# Reshaping a minibinder against ribosomal RNA small subunit methyltransferase I

The target is bacterial ribosomal RNA small subunit methyltransferase I.

Target sequence: MEERGAVRRKKGNLFIVATPIGNLEDLTFRALRIMREVSAIACEDTRQTLKLLTRYGVHKRLISYFQPKEGQKIPHILALLDEGKDIALVSDSGTPGVSDPGYRLIREAVEAGIGVIPVPGPSAAIAALSASGLPTHRFLFLGFPPPKSEKTRQLLLSLREEEATLIFYLPTRRIVDFLALAREALGDREAVIARELTKVYEEILRGSLSQLQAEAGGRRLKGEATVLVRGRQRGKKESA

Starting binder sequence: SEKKRRELIEHIEDLISMLRKLKKTAPEDQKKEMEKMIEQLKILLERAKKEDDLGEKFYQANLFLTEIVEKFGQ

Computed backbone of the complex, before any changes:
Amino acid sequence: MEERGAVRRKKGNLFIVATPIGNLEDLTFRALRIMREVSAIACEDTRQTLKLLTRYGVHKRLISYFQPKEGQKIPHILALLDEGKDIALVSDSGTPGVSDPGYRLIREAVEAGIGVIPVPGPSAAIAALSASGLPTHRFLFLGFPPPKSEKTRQLLLSLREEEATLIFYLPTRRIVDFLALAREALGDREAVIARELTKVYEEILRGSLSQLQAEAGGRRLKGEATVLVRGRQRGKKESA
Amino acid sequence: SEKKRRELIEHIEDLISMLRKLKKTAPEDQKKEMEKMIEQLKILLERAKKEDDLGEKFYQANLFLTEIVEKFGQ
Repeated sequence: MEERGAVRRKKGNLFIVATPIGNLEDLTFRALRIMREVSAIACEDTRQTLKLLTRYGVHKRLISYFQPKEGQKIPHILALLDEGKDIALVSDSGTPGVSDPGYRLIREAVEAGIGVIPVPGPSAAIAALSASGLPTHRFLFLGFPPPKSEKTRQLLLSLREEEATLIFYLPTRRIVDFLALAREALGDREAVIARELTKVYEEILRGSLSQLQAEAGGRRLKGEATVLVRGRQRGKKESA
Repeated sequence: SEKKRRELIEHIEDLISMLRKLKKTAPEDQKKEMEKMIEQLKILLERAKKEDDLGEKFYQANLFLTEIVEKFGQ
């Protein structure tokens, strides 16, 4: 009964393929198989994706997904899917569509009735959370905070009552200023800096916001980081 | 396989088409570089039609795509 009105030709599937966040060993067996089987790989950064393909000997057409001039690329990818060709969507690192521009393609594929299939794998946010020691049952992923400090301050103030663990992505050059803003807005809460996850110089720092501000301020940290801040603790009646 | 060869040929043809479109509005100093890349892609295309080592040619085509995006996609 449900088959009546179904599409008479088979459309391709859009596979949402998670990729390594810094260590190429983190590619899953299923991701590798799907990347070998699809007709093309849609990617945001062709150079980074080409490194991954080269590492694993994947011989596949890339489709570049460049934002300002490439509103036309989404219709092209959708047309290939409509023709019955499978497409893998990857991002620079981690899971496509989460805090990256792939969301628009995914949204339009869903609206067009195209099968959208997740291929699970690495996520910096989840990796950092799992090793943080902070509560994990509720968390709020906030991505990259606004570049301007005043907008970041207002965001943090709006989160003062949030009980979930807060998760941010930051370039390391912004960490000290961010920690200062977070301490001012939220109080001297427990926090974690997870930098360079899966890479040679992987480091996880744990402490209060003030302790981490002091430690990071004495160092010239490079790369990117995931910063976690413990949510408000209702049962603890201390002043900020 | 012949499916992979067809996919490679389509990829190279798309790159040539992309460069021709970009060249129409490009500064003169960039047009000569784009023309050189088009000629190099035409050579790669003919090799893709005749030769069996498709993997190396996919790599070369993807490297051309990377250069096009980095040099002219901004």

Every structure here is predicted, and every verdict on binding is computed from those structures rather than measured.

## Helix 3 and the tail that follows it

The first mutant carries G55→P in binder helix 3, where the glycine only grazes target H59. Following this change, the complex shows essentially unchanged predicted binding, so the starting design remains the running best. The proline rests against H59, and binder L22 picks up a contact with target E70, but neither seems to add much.

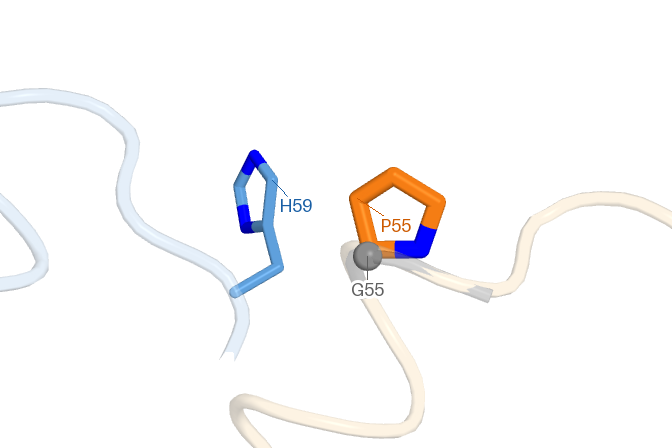
G55→P beside target H59, with the old residue in gray, the new one in orange and the target's residue in blue. Each close-up shows one of several predicted models, with close polar atoms joined by dashes; a bond that most other predictions lack is treated as absent in the text.

G73→N adds a side chain in the binder's tail, where the glycine has no consistent partner on the target. The change has no appreciable effect on modelled binding and is set aside. The asparagine does reach target Q67, but a contact made from a potentially mobile chain end may be worth little.

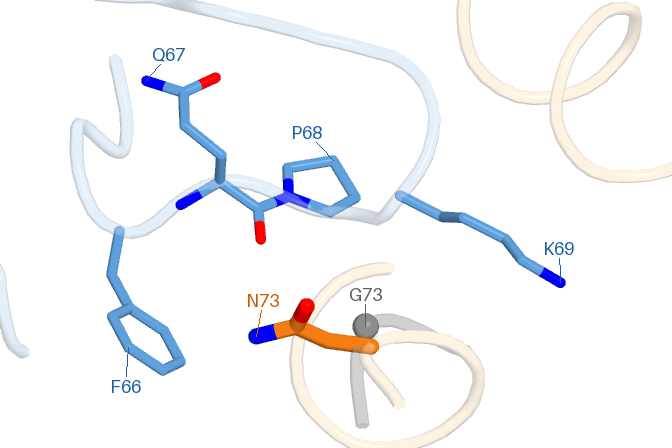
G73→N with target F66, Q67, P68 and K69.

T66→V alters a helix 3 residue that hydrogen-bonds to target T46 and lies against target R47. With valine in place, the target is predicted to be engaged better than by the running best, and the change is carried forward.

Valine has nearly the shape of threonine, with a methyl group replacing the hydroxyl. It gives up the hydrogen bond and packs against both T46 and R47. This spot probably suits a nonpolar group, which can meet the methyl of T46 and the hydrocarbon stem of R47 without the cost of pulling a hydroxyl out of water.

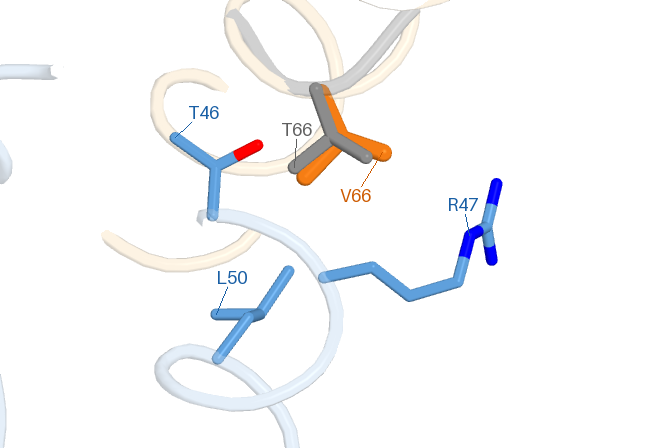
T66→V with target T46, R47 and L50.

One turn along the helix, V69→D replaces a valine that lightly brushes target T46, S64 and Q67. Swapping in aspartate is expected to leave a far weaker binder, and the valine stays. The mutant cannot be placed reliably on the target, so its contacts are unknown. One plausible reason is that the position is partly covered in the complex, and a carboxylate there would lose water without gaining a positive partner.

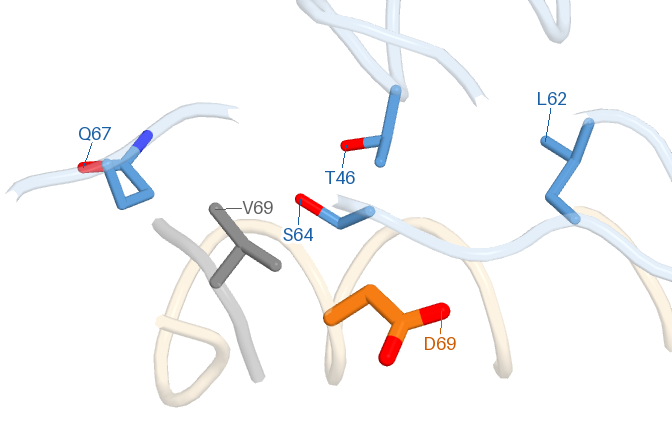
V69→D laid onto the earlier design's pose, with target T46, L62, S64 and Q67.

F58→H/N62→H changes two helix 3 residues together. Binder F58 lies across target H59, K60 and R61. Binder N62 touches target L50 and L62 and hydrogen-bonds to the backbone of target K60 and L62. Following the double change, the complex shows severely impaired predicted binding, and neither histidine is kept.

No dependable binding arrangement emerges. Histidine is smaller and more polar than phenylalanine, and its ring may not reproduce the hydrogen bonds of an asparagine amide. Either change could be responsible, and this mutant cannot separate them.

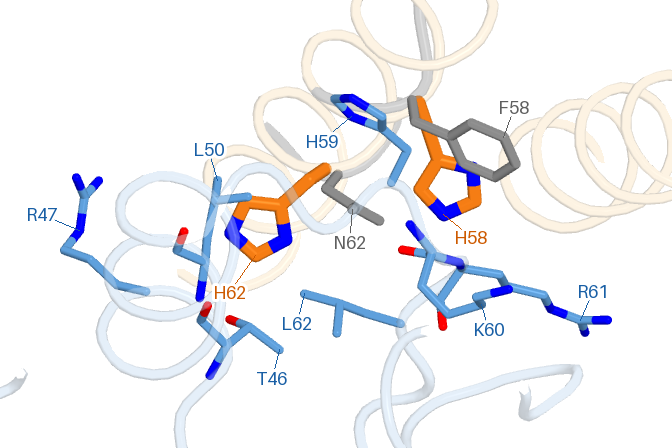
F58→H/N62→H laid onto the earlier design's pose, with target residues including L50, H59, K60, R61 and L62.

G55→P now returns in the design that carries V66, where the glycine again makes only faint contact with target H59. The change leaves computed binding about where it was and is not adopted. Proline settles against H59 as before, so in both backgrounds a closer touch on this histidine brings no evident benefit.

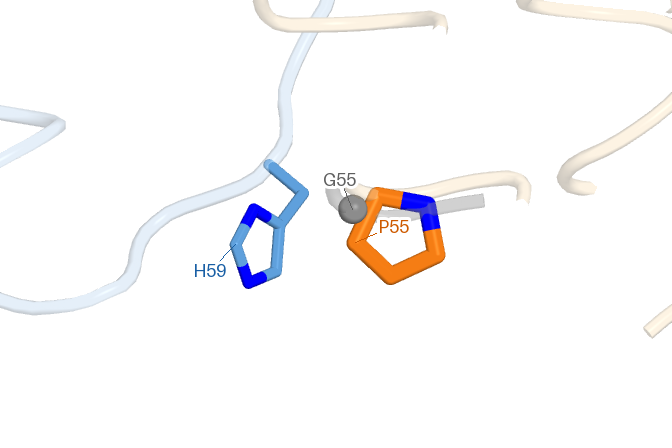
G55→P next to target H59.

E70→I removes the helix 3 glutamate that forms a salt bridge with target R47. With isoleucine in place, the modelled binder engages the target worse than the running best does, so the glutamate is retained. Isoleucine only skims R47, and the lost charge pair is the likely cost. The same arginine thus appears to welcome nonpolar contact from binder position 66 and a negative charge from position 70.

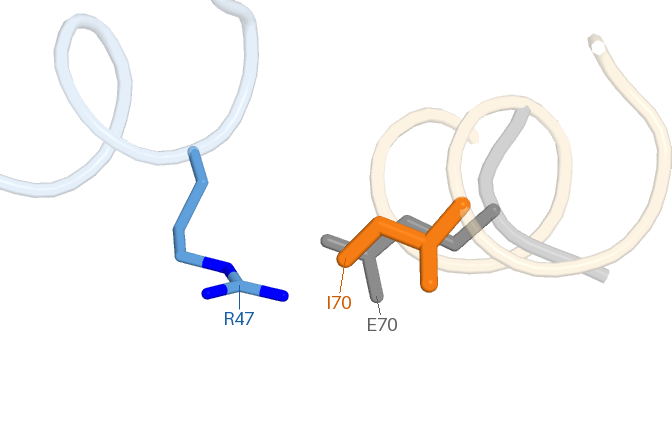
E70→I next to target R47.

F58→K changes only the phenylalanine that spans target H59, K60 and R61. Swapping in lysine is predicted to give a much weaker binder, and the running best stands. The mutant has no well-defined position on the target.

Lysine lacks the ring's broad face and would bring a positive charge close to K60 and R61. Both effects could contribute. The result also suggests that losing F58 could account for the earlier double mutant, though it does not clear N62→H.

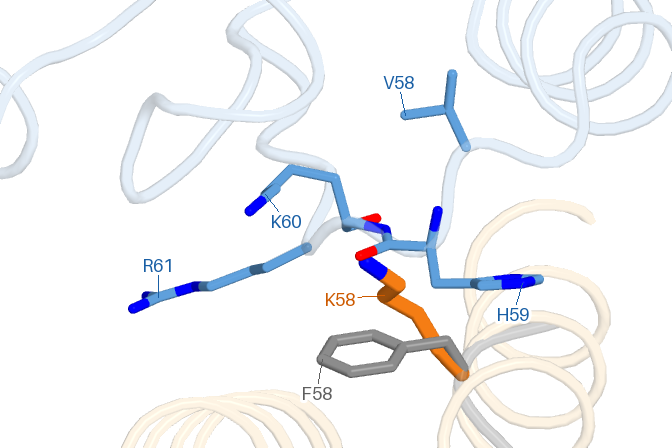
F58→K laid onto the earlier design's pose, with target V58, H59, K60 and R61.

## Helix 1, facing target R61 and K73

H11→Y/M18→E alters two residues in binder helix 1. The histidine leans on target R61, while the methionine scarcely reaches target K73. Following these changes, the complex shows improved predicted binding, and both join V66 in the running best.

Y11 keeps the contact with R61, and E18 forms a salt bridge with K73. Two interactions disappear: the salt bridge from binder E10 to target K85, and the hydrogen bond from binder N62 to the backbone of target L62. The new charge pair, a larger ring against the arginine, or both may outweigh those losses. Neither change can take the credit alone.

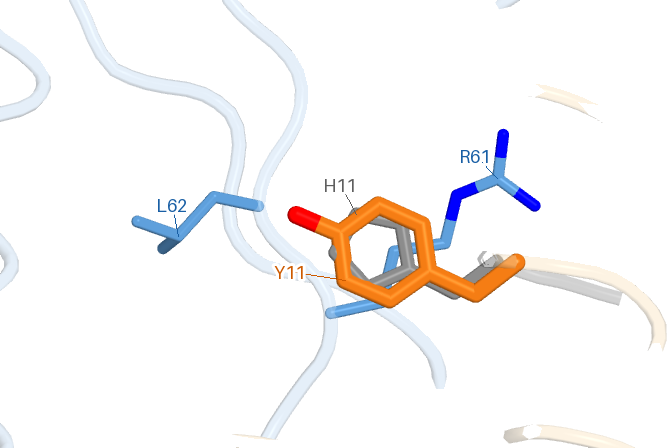
H11→Y with target R61 and L62.

Y11→M exchanges the ring lying against target R61 for a flexible, sulfur-containing chain. The change weakens predicted binding and is dropped. Methionine still touches R61, and both interactions just lost by binder E10 and N62 return. Their recovery evidently does not make up for the tyrosine, perhaps because a flat ring is a better partner for arginine's flat, charged guanidinium group.

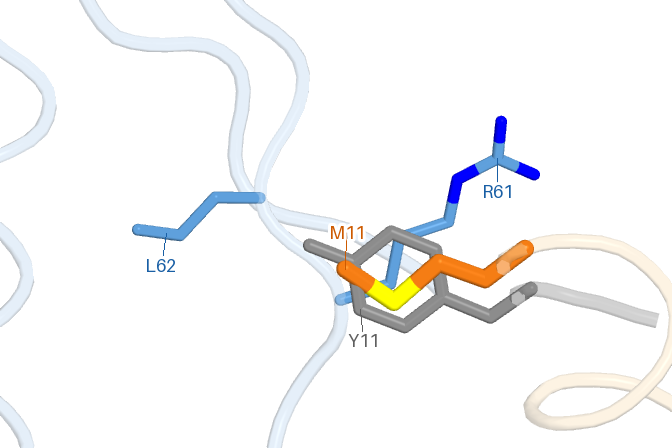
Y11→M with target R61 and L62.

Y11→W puts a larger aromatic group where the tyrosine meets target R61. With tryptophan in place, the target is expected to be engaged less well than by the running best, so tyrosine stays.

Tryptophan also lies against R61, and binder N62 regains its hydrogen bond to the backbone of target L62. These contacts do not explain the decline. Being aromatic is apparently not enough, and the size of tyrosine's ring or its hydroxyl may matter too.

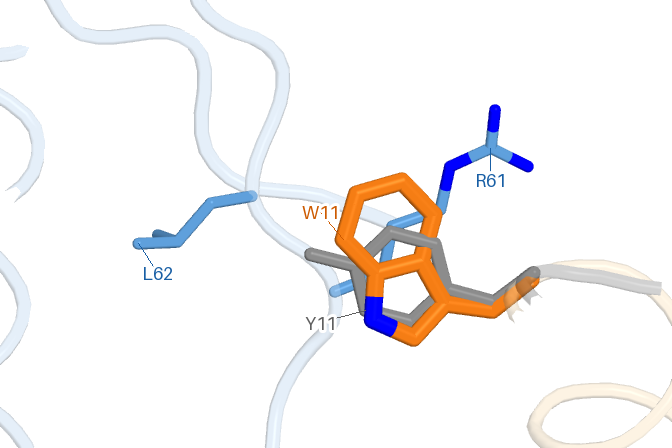
Y11→W with target R61 and L62.

## Around target T46, F66 and H59

V66→S replaces the binder valine, which in the current running best nestles among target T46, R47 and L50. Swapping in serine leaves a weaker binder in the prediction, and valine is kept.

Serine restores the hydrogen bond to T46 and still touches R47, but it loses L50. Threonine and serine both make that hydrogen bond, and each fares worse than valine. This supports the inference that nonpolar packing is worth more here than a bond from a hydroxyl.

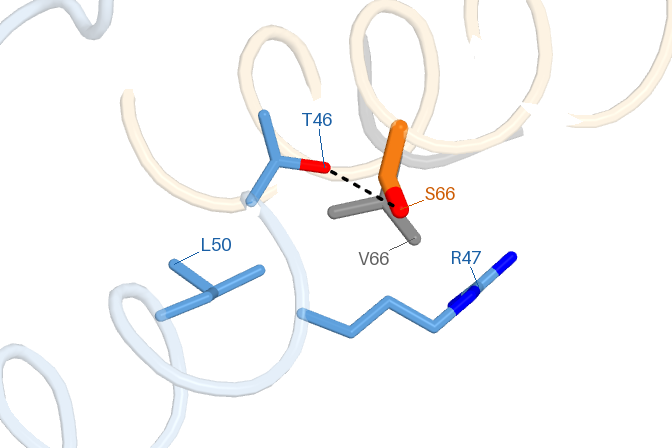
V66→S with target T46, R47 and L50.

Q74→L changes the binder's C-terminal residue, a glutamine in glancing contact with target F66. Following the change, the complex shows greatly impaired computed binding, and the glutamine remains. The prediction offers no trustworthy placement for this mutant. Leucine might seem a natural partner for phenylalanine, and the slight original contact does not explain so large a loss.

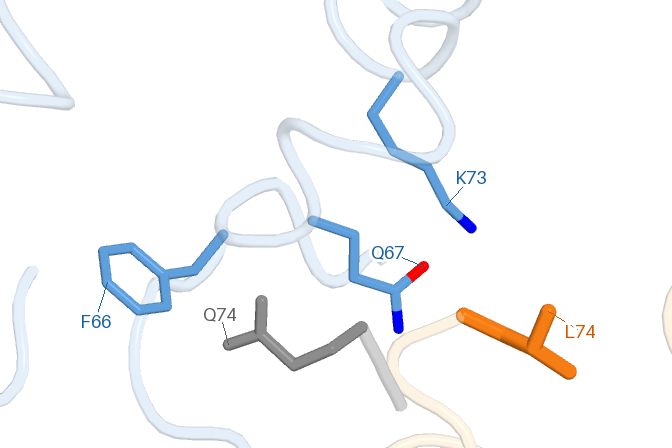
Q74→L laid onto the earlier design's pose, with target F66, Q67 and K73.

G55→N adds a polar side chain to the binder glycine, which now makes a backbone hydrogen bond with target H59. The change has little or no effect on predicted binding and is not carried forward. Asparagine rests against H59 in place of that bond. Together with the proline mutants, this suggests a tolerant position where the exact form of the contact matters little.

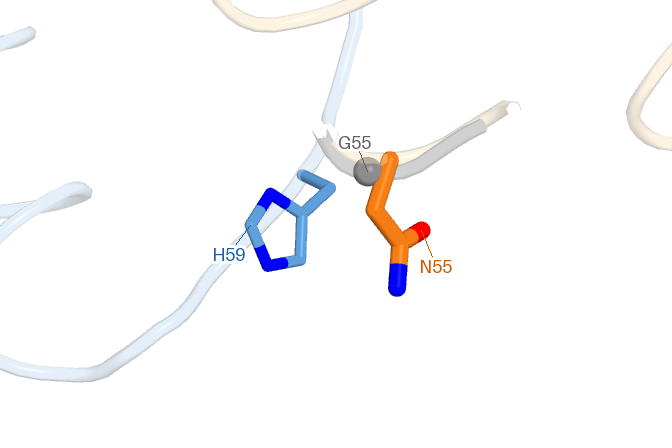
G55→N next to target H59.

## Binder position 11 and target R61

Y11→Q replaces the tyrosine against target R61 with a flexible amide side chain. With glutamine in place, the target is predicted to be engaged far worse than by the running best, and the change is rejected.

Glutamine still contacts R61, as does every residue tried here, so the presence of that contact cannot explain the differences. Tyrosine may offer the best combination of a flat face and a suitable size. Methionine and glutamine lack the ring, while tryptophan may be too bulky to sit equally well.

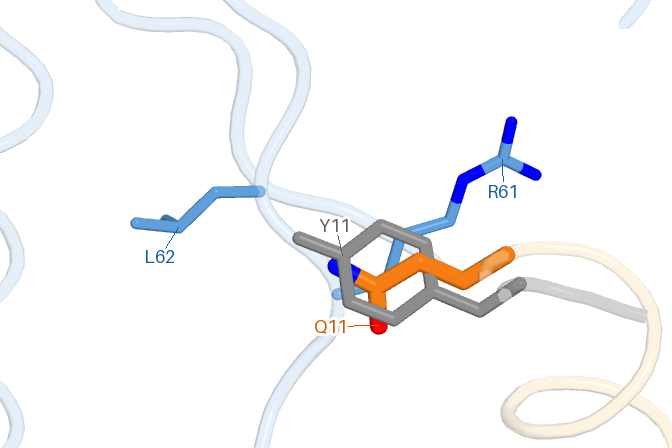
Y11→Q with target R61 and L62.

## The interface as a whole

The best design overall carries H11→Y/M18→E/T66→V. It is predicted to bind better than the starting design, and its interface is modelled with confidence.

Final binder sequence: SEKKRRELIEYIEDLISELRKLKKTAPEDQKKEMEKMIEQLKILLERAKKEDDLGEKFYQANLFLVEIVEKFGQ

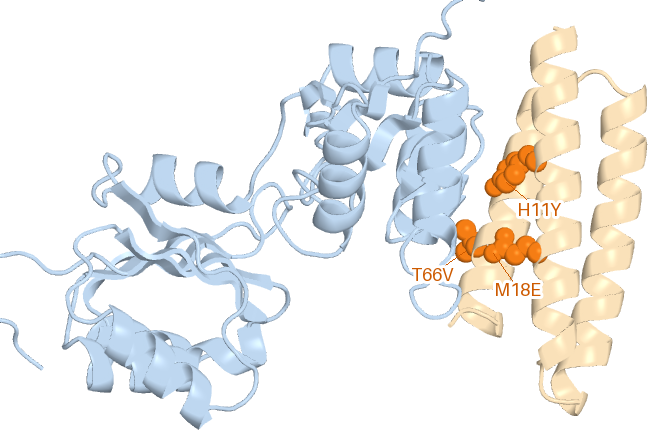
The whole final complex, with the target in pale blue, the binder in pale orange and the side chains that differ from the start as orange spheres.

The predictions favor a largely nonpolar face on binder helix 3. They prefer phenylalanine at position 58, across target H59, K60 and R61, and a compact hydrophobic residue, valine, at position 66, against target T46, R47 and L50. Binder N62 adds a hydrogen bond to the backbone of target K60, although it is never changed alone. Binder Y59 and L63 cover target L50, and binder L65 meets target T46 and L62, but no mutant tests these three.

Around this face, the predictions favor partners for the target's positive side chains. Binder D14 pairs with target R61, binder E18 with target K73 and binder E70 with target R47, with only the last tested separately. At binder position 11, against R61, tyrosine is preferred to methionine, tryptophan and especially glutamine.

On the binder, the predictions argue against lysine at 58, histidines at 58 and 62 together, a hydroxyl side chain at 66, aspartate at 69, isoleucine at 70 and leucine at 74. The results at 69 and 74 warn that a residue in light contact is not necessarily free to change, while the added contacts at 55 and 73 bring no clear predicted gain.